# Fitting a Minibinder to a Plant BRCT Domain

The surface this binder covers combines nonpolar side chains from a strand and a helix with tyrosine-bearing loop segments, exposed backbone and a few charged groups. It belongs to a BRCT domain-containing protein from flowering plants (Mesangiospermae). Every structure and binding effect described here is computed, and nothing has been measured.

Target sequence: MTEGSSPAKTFVGVRFLLLGFDPFDEHQVRSKLVDCGGEDVAYYSPNCTHVIVDKIVYDDPVCVAARNDAKTLVTALWVHHSFDVGLPIDPTSALLEAGDLFH

Starting binder, 87 residues long: SKEEKLRKYKERLKEIIKLLKEGKKKEAAKKGKELIKELVKAGDVEILEEMVKEVNKYINEEKGISYAIYKIADDMKKAAFMLIAAQ

Here is the predicted structure of the unmutated complex.
């Protein structure tokens, strides 16, 4: 079907902050985001839309702060799956669990 | 002054980068942790933002720096995020 098919715009409008990744995972995730229209904010600002972490731990201060500041909090799986589908999937989502595009 | 503090923080980061280039990763990590603690304690969001920009500049402009610089950058970004989000 599509292997990153068309001029990908999957992440246009996504202004993201990556936290807690090792360099290899970070590079892979950043590449998908940037190649598909995302903007790496590098440091947090009110313009940030997405905080992307290696693992969501409910009580972790980073995760608490993202929720309290109403930022979309997701992991690398959201990035990889959205990239595969070609559109930003629902972060909380039965779509991740639907299986149509992810098995 | 704020300008003087920022200059001193940048000098400390430069020392950390030198240690990394010399292969002294454990010492660099220790000094990085101490620098970040002081930046958070000072609570000056503008200075912390400038320091994140400075460390990213080293990452982008200088090849061959140890992967340990990424850990320092990550910790500094987390610190900035939590400090700014607390306001």
């Amino acid at each position: 079907m599509t292997e990153g098919s068309s001029p990908a715009k999957t992440f246009v409008g996504v202004r993201f902050l990556l936290l807690g990744f090792d360099p290899f995972d970070e590079h892979q995730v950043r590449s998908k985001l940037v190649d598909c229209g995302g903007e790496d904010v590098a440091y947090y600002s009110p313009n940030c839309t997405h905080v992307i972490v290696d693992k969501i731990v409910y009580d972790d201060p980073v995760c608490v702060a993202a929720r309290n500041d109403a930022k979309t909090l997701v992991t690398a799986l959201w990035v990889h799956h959205s990239f595969d589908v070609g559109l930003p999937i629902d972060p909380t989502s039965a779509l991740l669990e639907a299986g149509d595009l992810f098995h | 002054s704020k300008e003087e503090k920022l200059r001193k923080y940048k000098e400390r980061l430069k020392e950390i980068i030198k240690l990394l280039k010399e292969g002294k990763k454990k010492e660099a990590a220790k000094k990085g942790k101490e620098l970040i603690k002081e930046l958070v304690k000072a609570g000056d969001v503008e200075i912390l933002e400038e320091m994140v920009k400075e460390v990213n500049k080293y990452i982008n402009e200088e090849k061959g720096i140890s992967y340990a610089i990424y850990k320092i950058a990550d910790d500094m970004k987390k610190a900035a995020f939590m400090l700014i989000a607390a306001q």

The binder's third helix lies against target Tyr43. Its fourth helix runs from target Pro23, past Leu19, to Tyr44 and Val62. Each candidate makes one substitution in the running best and is compared with it.

## 1. Tyrosine at position 81

Problem: Binder Phe81, on helix 4, nestles among target Leu17, Leu19, Tyr44, Val51, Val62, Ala65 and Ala66. What happens with tyrosine in place of Phe81?

Solution: Predicted binding is reduced, and the starting design remains the running best. The candidate cannot be placed reliably on the target. A likely reason is that the added hydroxyl must give up water to enter a largely nonpolar patch.

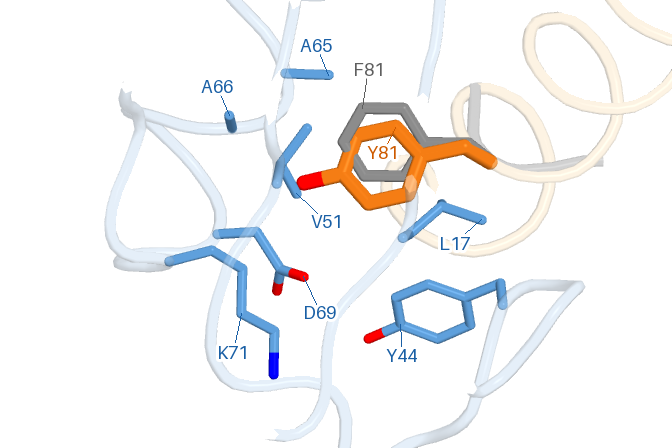
Tyrosine (orange) in place of binder Phe81 (gray), with target residues in blue, including Leu17, Tyr44, Val51 and Ala65. In every panel, a dashed line is a polar contact in that particular model; the description keeps to bonds found in a majority of the models.

## 2. Arginine at position 77

Problem: On helix 4, binder Lys77 touches target Leu19, hydrogen bonds to the Leu18 backbone and forms a salt bridge with Glu26, close to the like charge of Arg30. How does arginine in place of Lys77 fare?

Solution: Predicted binding is essentially unchanged, so lysine stays. Arginine keeps the hydrogen bond and salt bridge but no longer touches target Leu19 or sits near Arg30, while binder Met82 gains contact with target Ala65. These gains and losses may cancel.

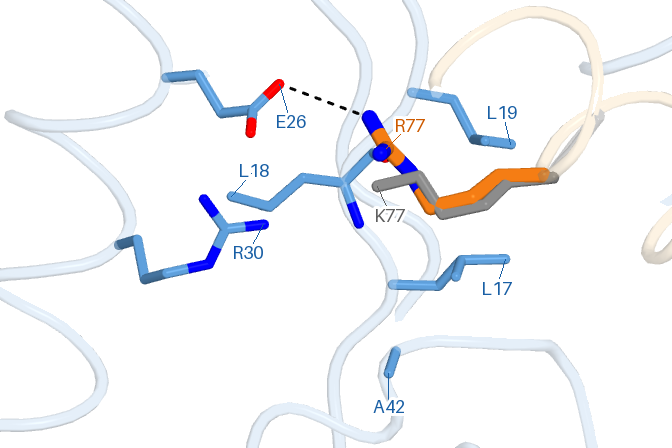
Arginine in place of binder Lys77, with target Leu18, Leu19, Glu26 and Arg30.

## 3. Methionine at position 56

Problem: Binder Asn56, on helix 3, only grazes target Ala42. What would you expect from methionine in place of Asn56?

Solution: This candidate is predicted to bind worse and is set aside. Its position on the target is uncertain. A long nonpolar chain may be ill suited to the rim of the interface, though the faint original contact explains little.

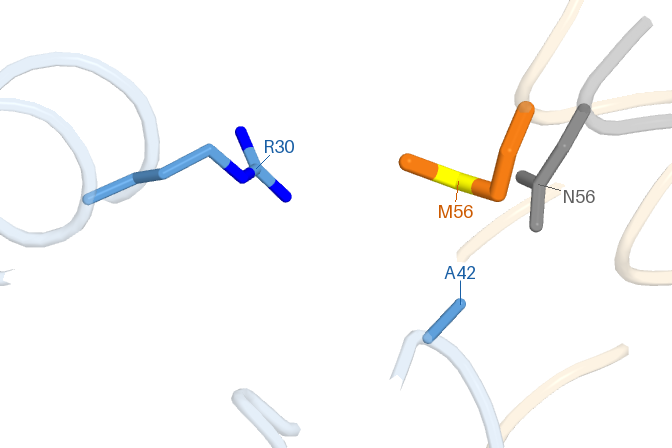
Methionine in place of binder Asn56, with target Arg30 and Ala42.

## 4. Glutamine at position 56

Problem: At the same site, just within reach of target Ala42, what about glutamine in place of Asn56?

Solution: Predicted affinity holds about level, and asparagine is retained. Glutamine finds no lasting partner, and binder Lys77 loses its bonds to the target's Leu18 backbone and Glu26. A polar amide may suit the rim, but the contacts do not explain why those losses are tolerated.

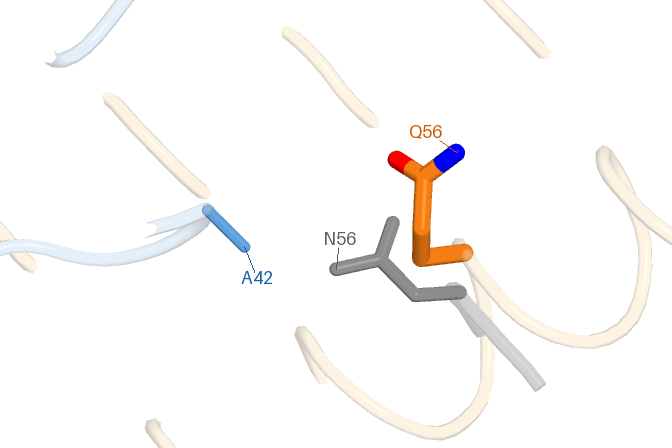
Glutamine in place of binder Asn56, with target Ala42.

## 5. Glutamine at position 49

Problem: Binder Glu49, on helix 3, rests against target Tyr43. What follows from glutamine in place of Glu49, similar in shape but uncharged?

Solution: Predicted binding is improved, and this candidate becomes the running best. Gln49 rests against the same tyrosine, so no new contact accounts for the gain. Perhaps a neutral amide is easier than a carboxylate to shield from water beside an aromatic ring.

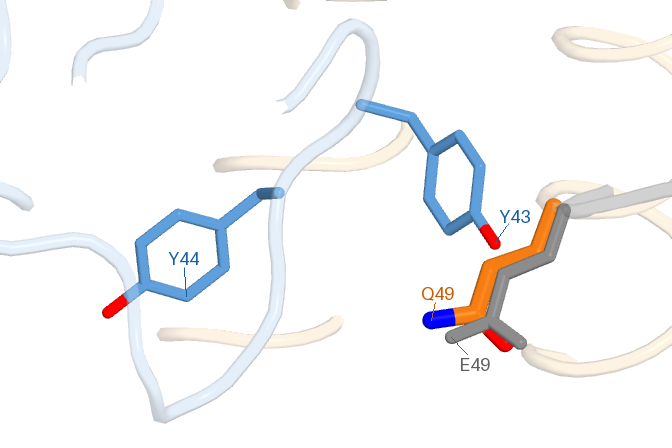
Glutamine in place of binder Glu49, with target Tyr43 and Tyr44.

## 6. Isoleucine at position 70

Problem: Binder Tyr70, on helix 4, leans on target Pro23. What does isoleucine in place of Tyr70 do?

Solution: Predicted affinity decreases sharply, so tyrosine stays. No dependable arrangement of the complex emerges. Aromatic faces often stack well on proline rings, and branched isoleucine probably cannot supply the same flat surface or reach.

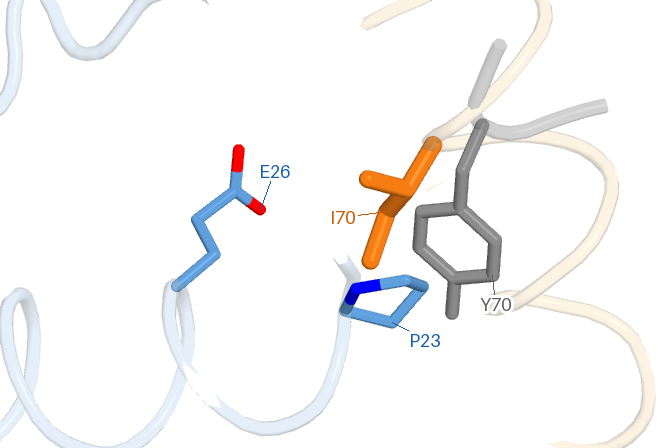
Isoleucine in place of binder Tyr70, with target Pro23 and Glu26.

## 7. Asparagine at position 80

Problem: Binder Ala80, on helix 4, has no consistent contact with the target. Does asparagine in place of Ala80 change anything?

Solution: The candidate is expected to be a stronger binder, and Asn80 joins Gln49 in the running best. Asparagine lies against target Tyr44 and hydrogen bonds to its backbone. The longer, polar side chain apparently reaches a partner that alanine's methyl group cannot use.

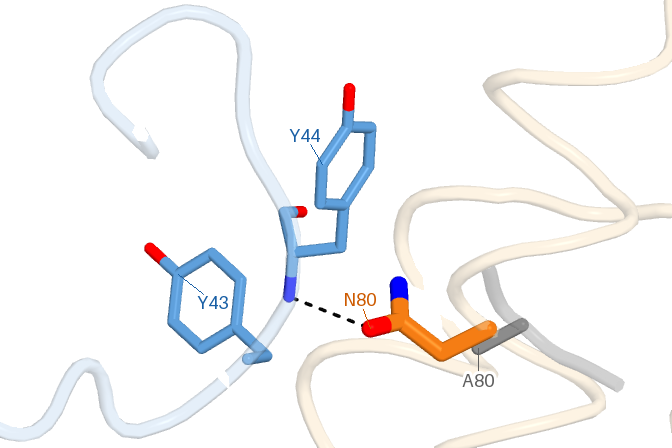
Asparagine in place of binder Ala80, with target Tyr43 and Tyr44.

## 8. Proline at position 80

Problem: Binder Asn80 now touches target Tyr44 and bonds to its backbone. What is the effect of proline in place of Asn80?

Solution: Predicted binding is greatly reduced, and asparagine is kept. The model cannot settle where the binder sits. Proline's side chain cannot make the hydrogen bond, and its rigid ring and missing backbone NH probably disturb helix 4 as well.

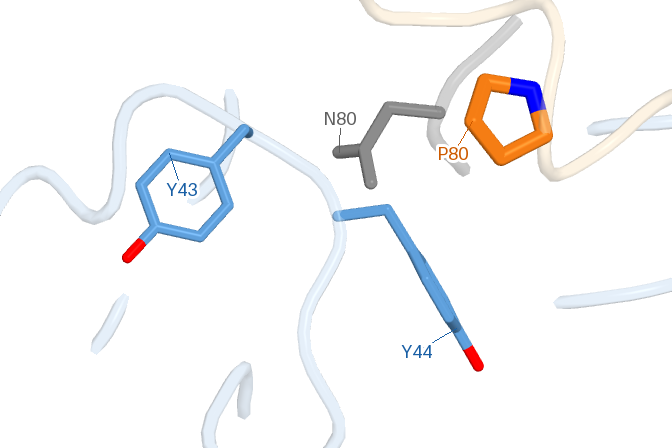
Proline in place of binder Asn80, with target Tyr43 and Tyr44.

## 9. Methionine at position 49

Problem: In the running best, binder Gln49 touches target Tyr43 and by now also hydrogen bonds to the Tyr44 backbone. How does methionine in place of Gln49 compare?

Solution: A weaker binder is expected, so glutamine remains. Methionine still meets target Tyr43, but the hydrogen bond disappears, which is the likeliest cost. Elsewhere, binder Met82 loses touch with target Ala65, and binder Asp74 is no longer near the like charge of target Glu26.

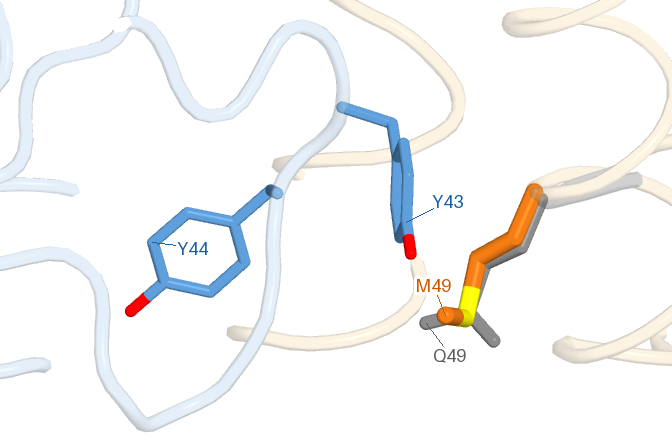
Methionine in place of binder Gln49, with target Tyr43 and Tyr44.

## 10. Valine at position 81

Problem: Binder Phe81 still sits among target Leu17, Leu19, Tyr44, Val51, Val62, Ala65 and Ala66. Where does valine in place of Phe81 lead?

Solution: Predicted affinity increases, and Val81 is carried forward. Of those target residues, valine touches only Tyr44. Binder Met82 and Ala85 lose contact with target Ala65 and Asp69 respectively, and binder Asp74 is no longer close to target Glu26.

The contacts do not readily explain the gain. Less charge repulsion may help, or a compact side chain that is still nonpolar may let the helix seat more comfortably.

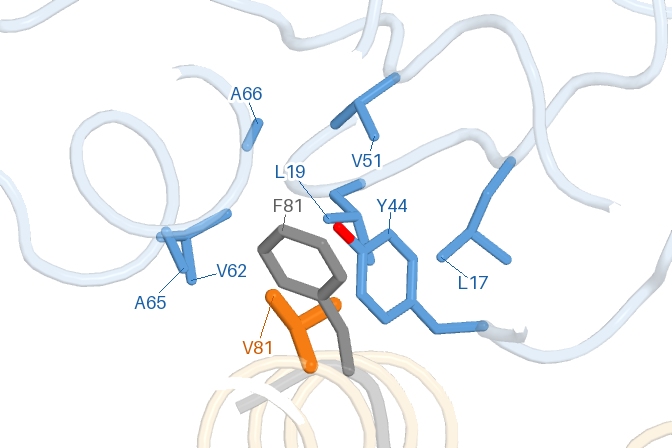
Valine in place of binder Phe81, with target Leu17, Leu19, Tyr44, Val62 and Ala65.

## 11. Alanine at position 84

Problem: Near the end of helix 4, binder Ile84 presses against target Tyr44. What comes of alanine in place of Ile84?

Solution: This candidate is predicted to bind better and takes over as the running best. Alanine still reaches target Tyr44. A methyl group seems to be enough here, and alanine's strong preference for helices may also help.

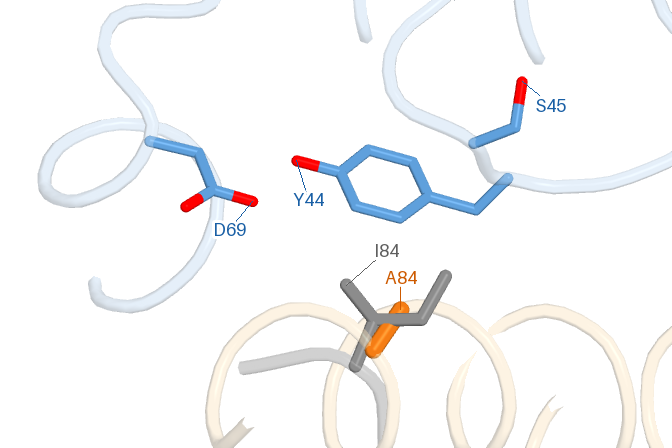
Alanine in place of binder Ile84, with target Tyr44, Ser45 and Asp69.

## 12. Arginine at position 85

Problem: Binder Ala85, also on helix 4, sits against target Ala65. What would arginine in place of Ala85 bring?

Solution: The candidate is expected to be a far weaker binder, so Ala85 stays. Arginine still touches target Ala65, and the contacts alone do not account for so large a drop. Possibly its bulk and charge, with no salt bridge to compensate, fit poorly against the target helix.

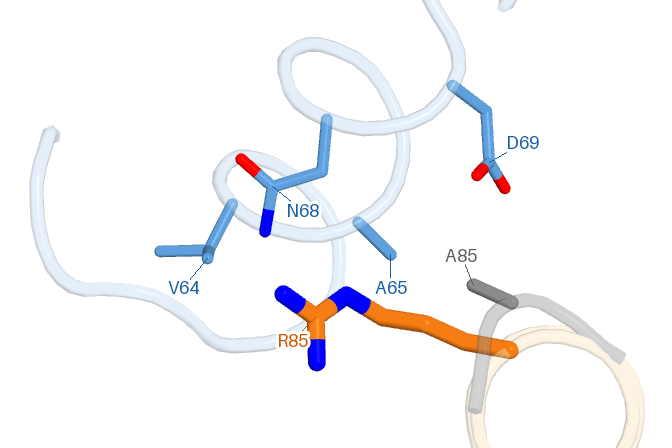
Arginine in place of binder Ala85, with target Val64, Ala65, Asn68 and Asp69.

## 13. Asparagine at position 81

Problem: Binder Val81 contacts target Tyr44. What happens with asparagine in place of Val81, a polar side chain of similar size?

Solution: Predicted affinity decreases steeply, and valine is retained. No trustworthy bound structure is found. Taken with the tyrosine candidate, this suggests that the target's hydrophobic patch disfavors polar groups, and that small size alone is not enough.

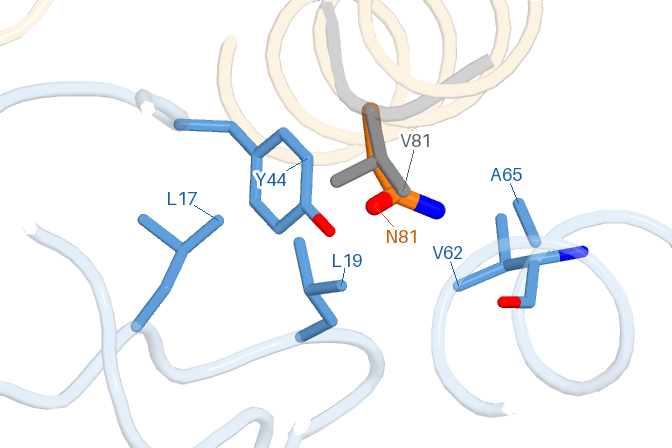
Asparagine in place of binder Val81, laid onto the earlier design's pose, with target Leu17, Leu19, Tyr44, Val62 and Ala65.

## 14. Lysine at position 84

Problem: Binder Ala84 meets target Tyr44. How does the design respond to lysine in place of Ala84?

Solution: Predicted binding is reduced, leaving the running best as it is. Lysine touches target Tyr44 and extends to Pro46. Since both isoleucine and lysine trail alanine, a small side chain probably matters more here than added contact.

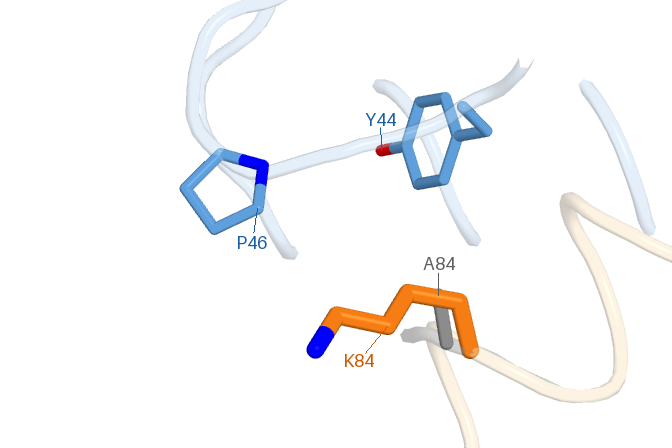
Lysine in place of binder Ala84, with target Tyr44 and Pro46.

## 15. Glutamine at position 60

Problem: Binder Asn60, on helix 3, has no regular partner on the target. What do you expect of glutamine in place of Asn60?

Solution: Predicted binding is about the same, and Asn60 stays. Glutamine does not engage the target either, so lengthening this amide presumably leaves the interface undisturbed.

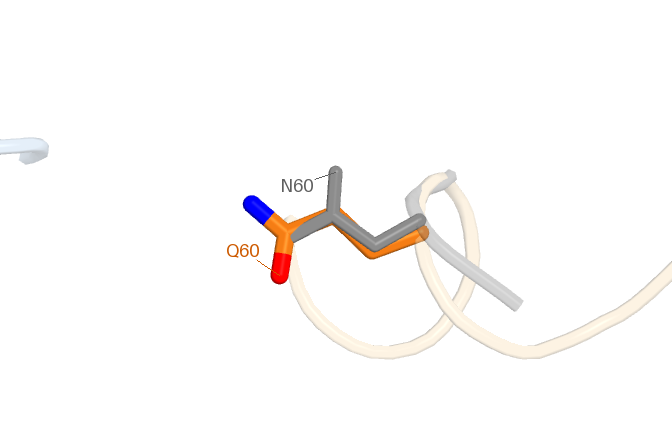
Glutamine in place of binder Asn60, with no target residue near enough to draw.

## 16. Alanine at position 67

Problem: Binder Tyr67, early in helix 4, lies against target Pro23. What results from alanine in place of Tyr67?

Solution: Predicted affinity is practically unchanged, and the running best keeps tyrosine. Alanine gives up the contact with target Pro23. That contact appears dispensable, perhaps because binder Tyr70 covers the same proline.

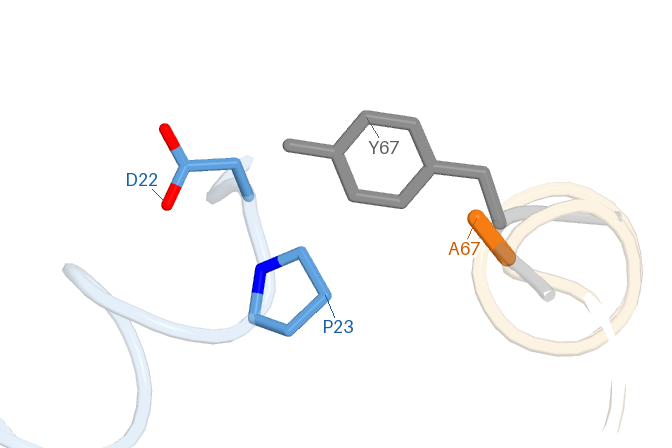
Alanine in place of binder Tyr67, with target Asp22 and Pro23.

## What this target wants from a binder

The best design overall is candidate 11: SKEEKLRKYKERLKEIIKLLKEGKKKEAAKKGKELIKELVKAGDVEILQEMVKEVNKYINEEKGISYAIYKIADDMKKANVMLAAAQ

It carries glutamine in place of Glu49, asparagine in place of Ala80, valine in place of Phe81 and alanine in place of Ile84. It is predicted to bind far better than the starting design, and its interface is modelled with confidence.

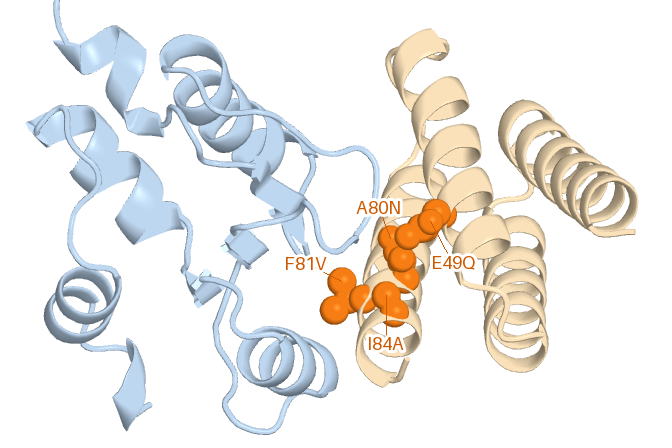
The final complex, with the target in pale blue, the binder in pale orange and side chains that differ from the start as orange spheres.

Around target Tyr43 and Tyr44, the predictions favor neutral amides at binder positions 49 and 80, both hydrogen bonding to the target's Tyr44 backbone. Beside them they favor compact nonpolar side chains: valine at 81 and alanine at 84 against target Tyr44, and alanine at 85 against target Ala65.

Toward the other end of helix 4, they favor an aromatic ring at binder position 70 over target Pro23, while the ring at 67 is optional. Either lysine or arginine serves at 77, linking the target's Leu18 backbone and Glu26. Binder Val52 and Lys53 also touch target Tyr43, binder Asp74 bonds to the target's Gly20 backbone, and binder Lys78 and Met82 meet target Val62, but no candidate tests these positions.

The predictions argue against polar groups at binder position 81, proline at 80, isoleucine at 70, long positive side chains at 84 or 85, and methionine at 49 or 56. On this surface, they favor side chains of suitable size and polarity over those that simply touch more of the target.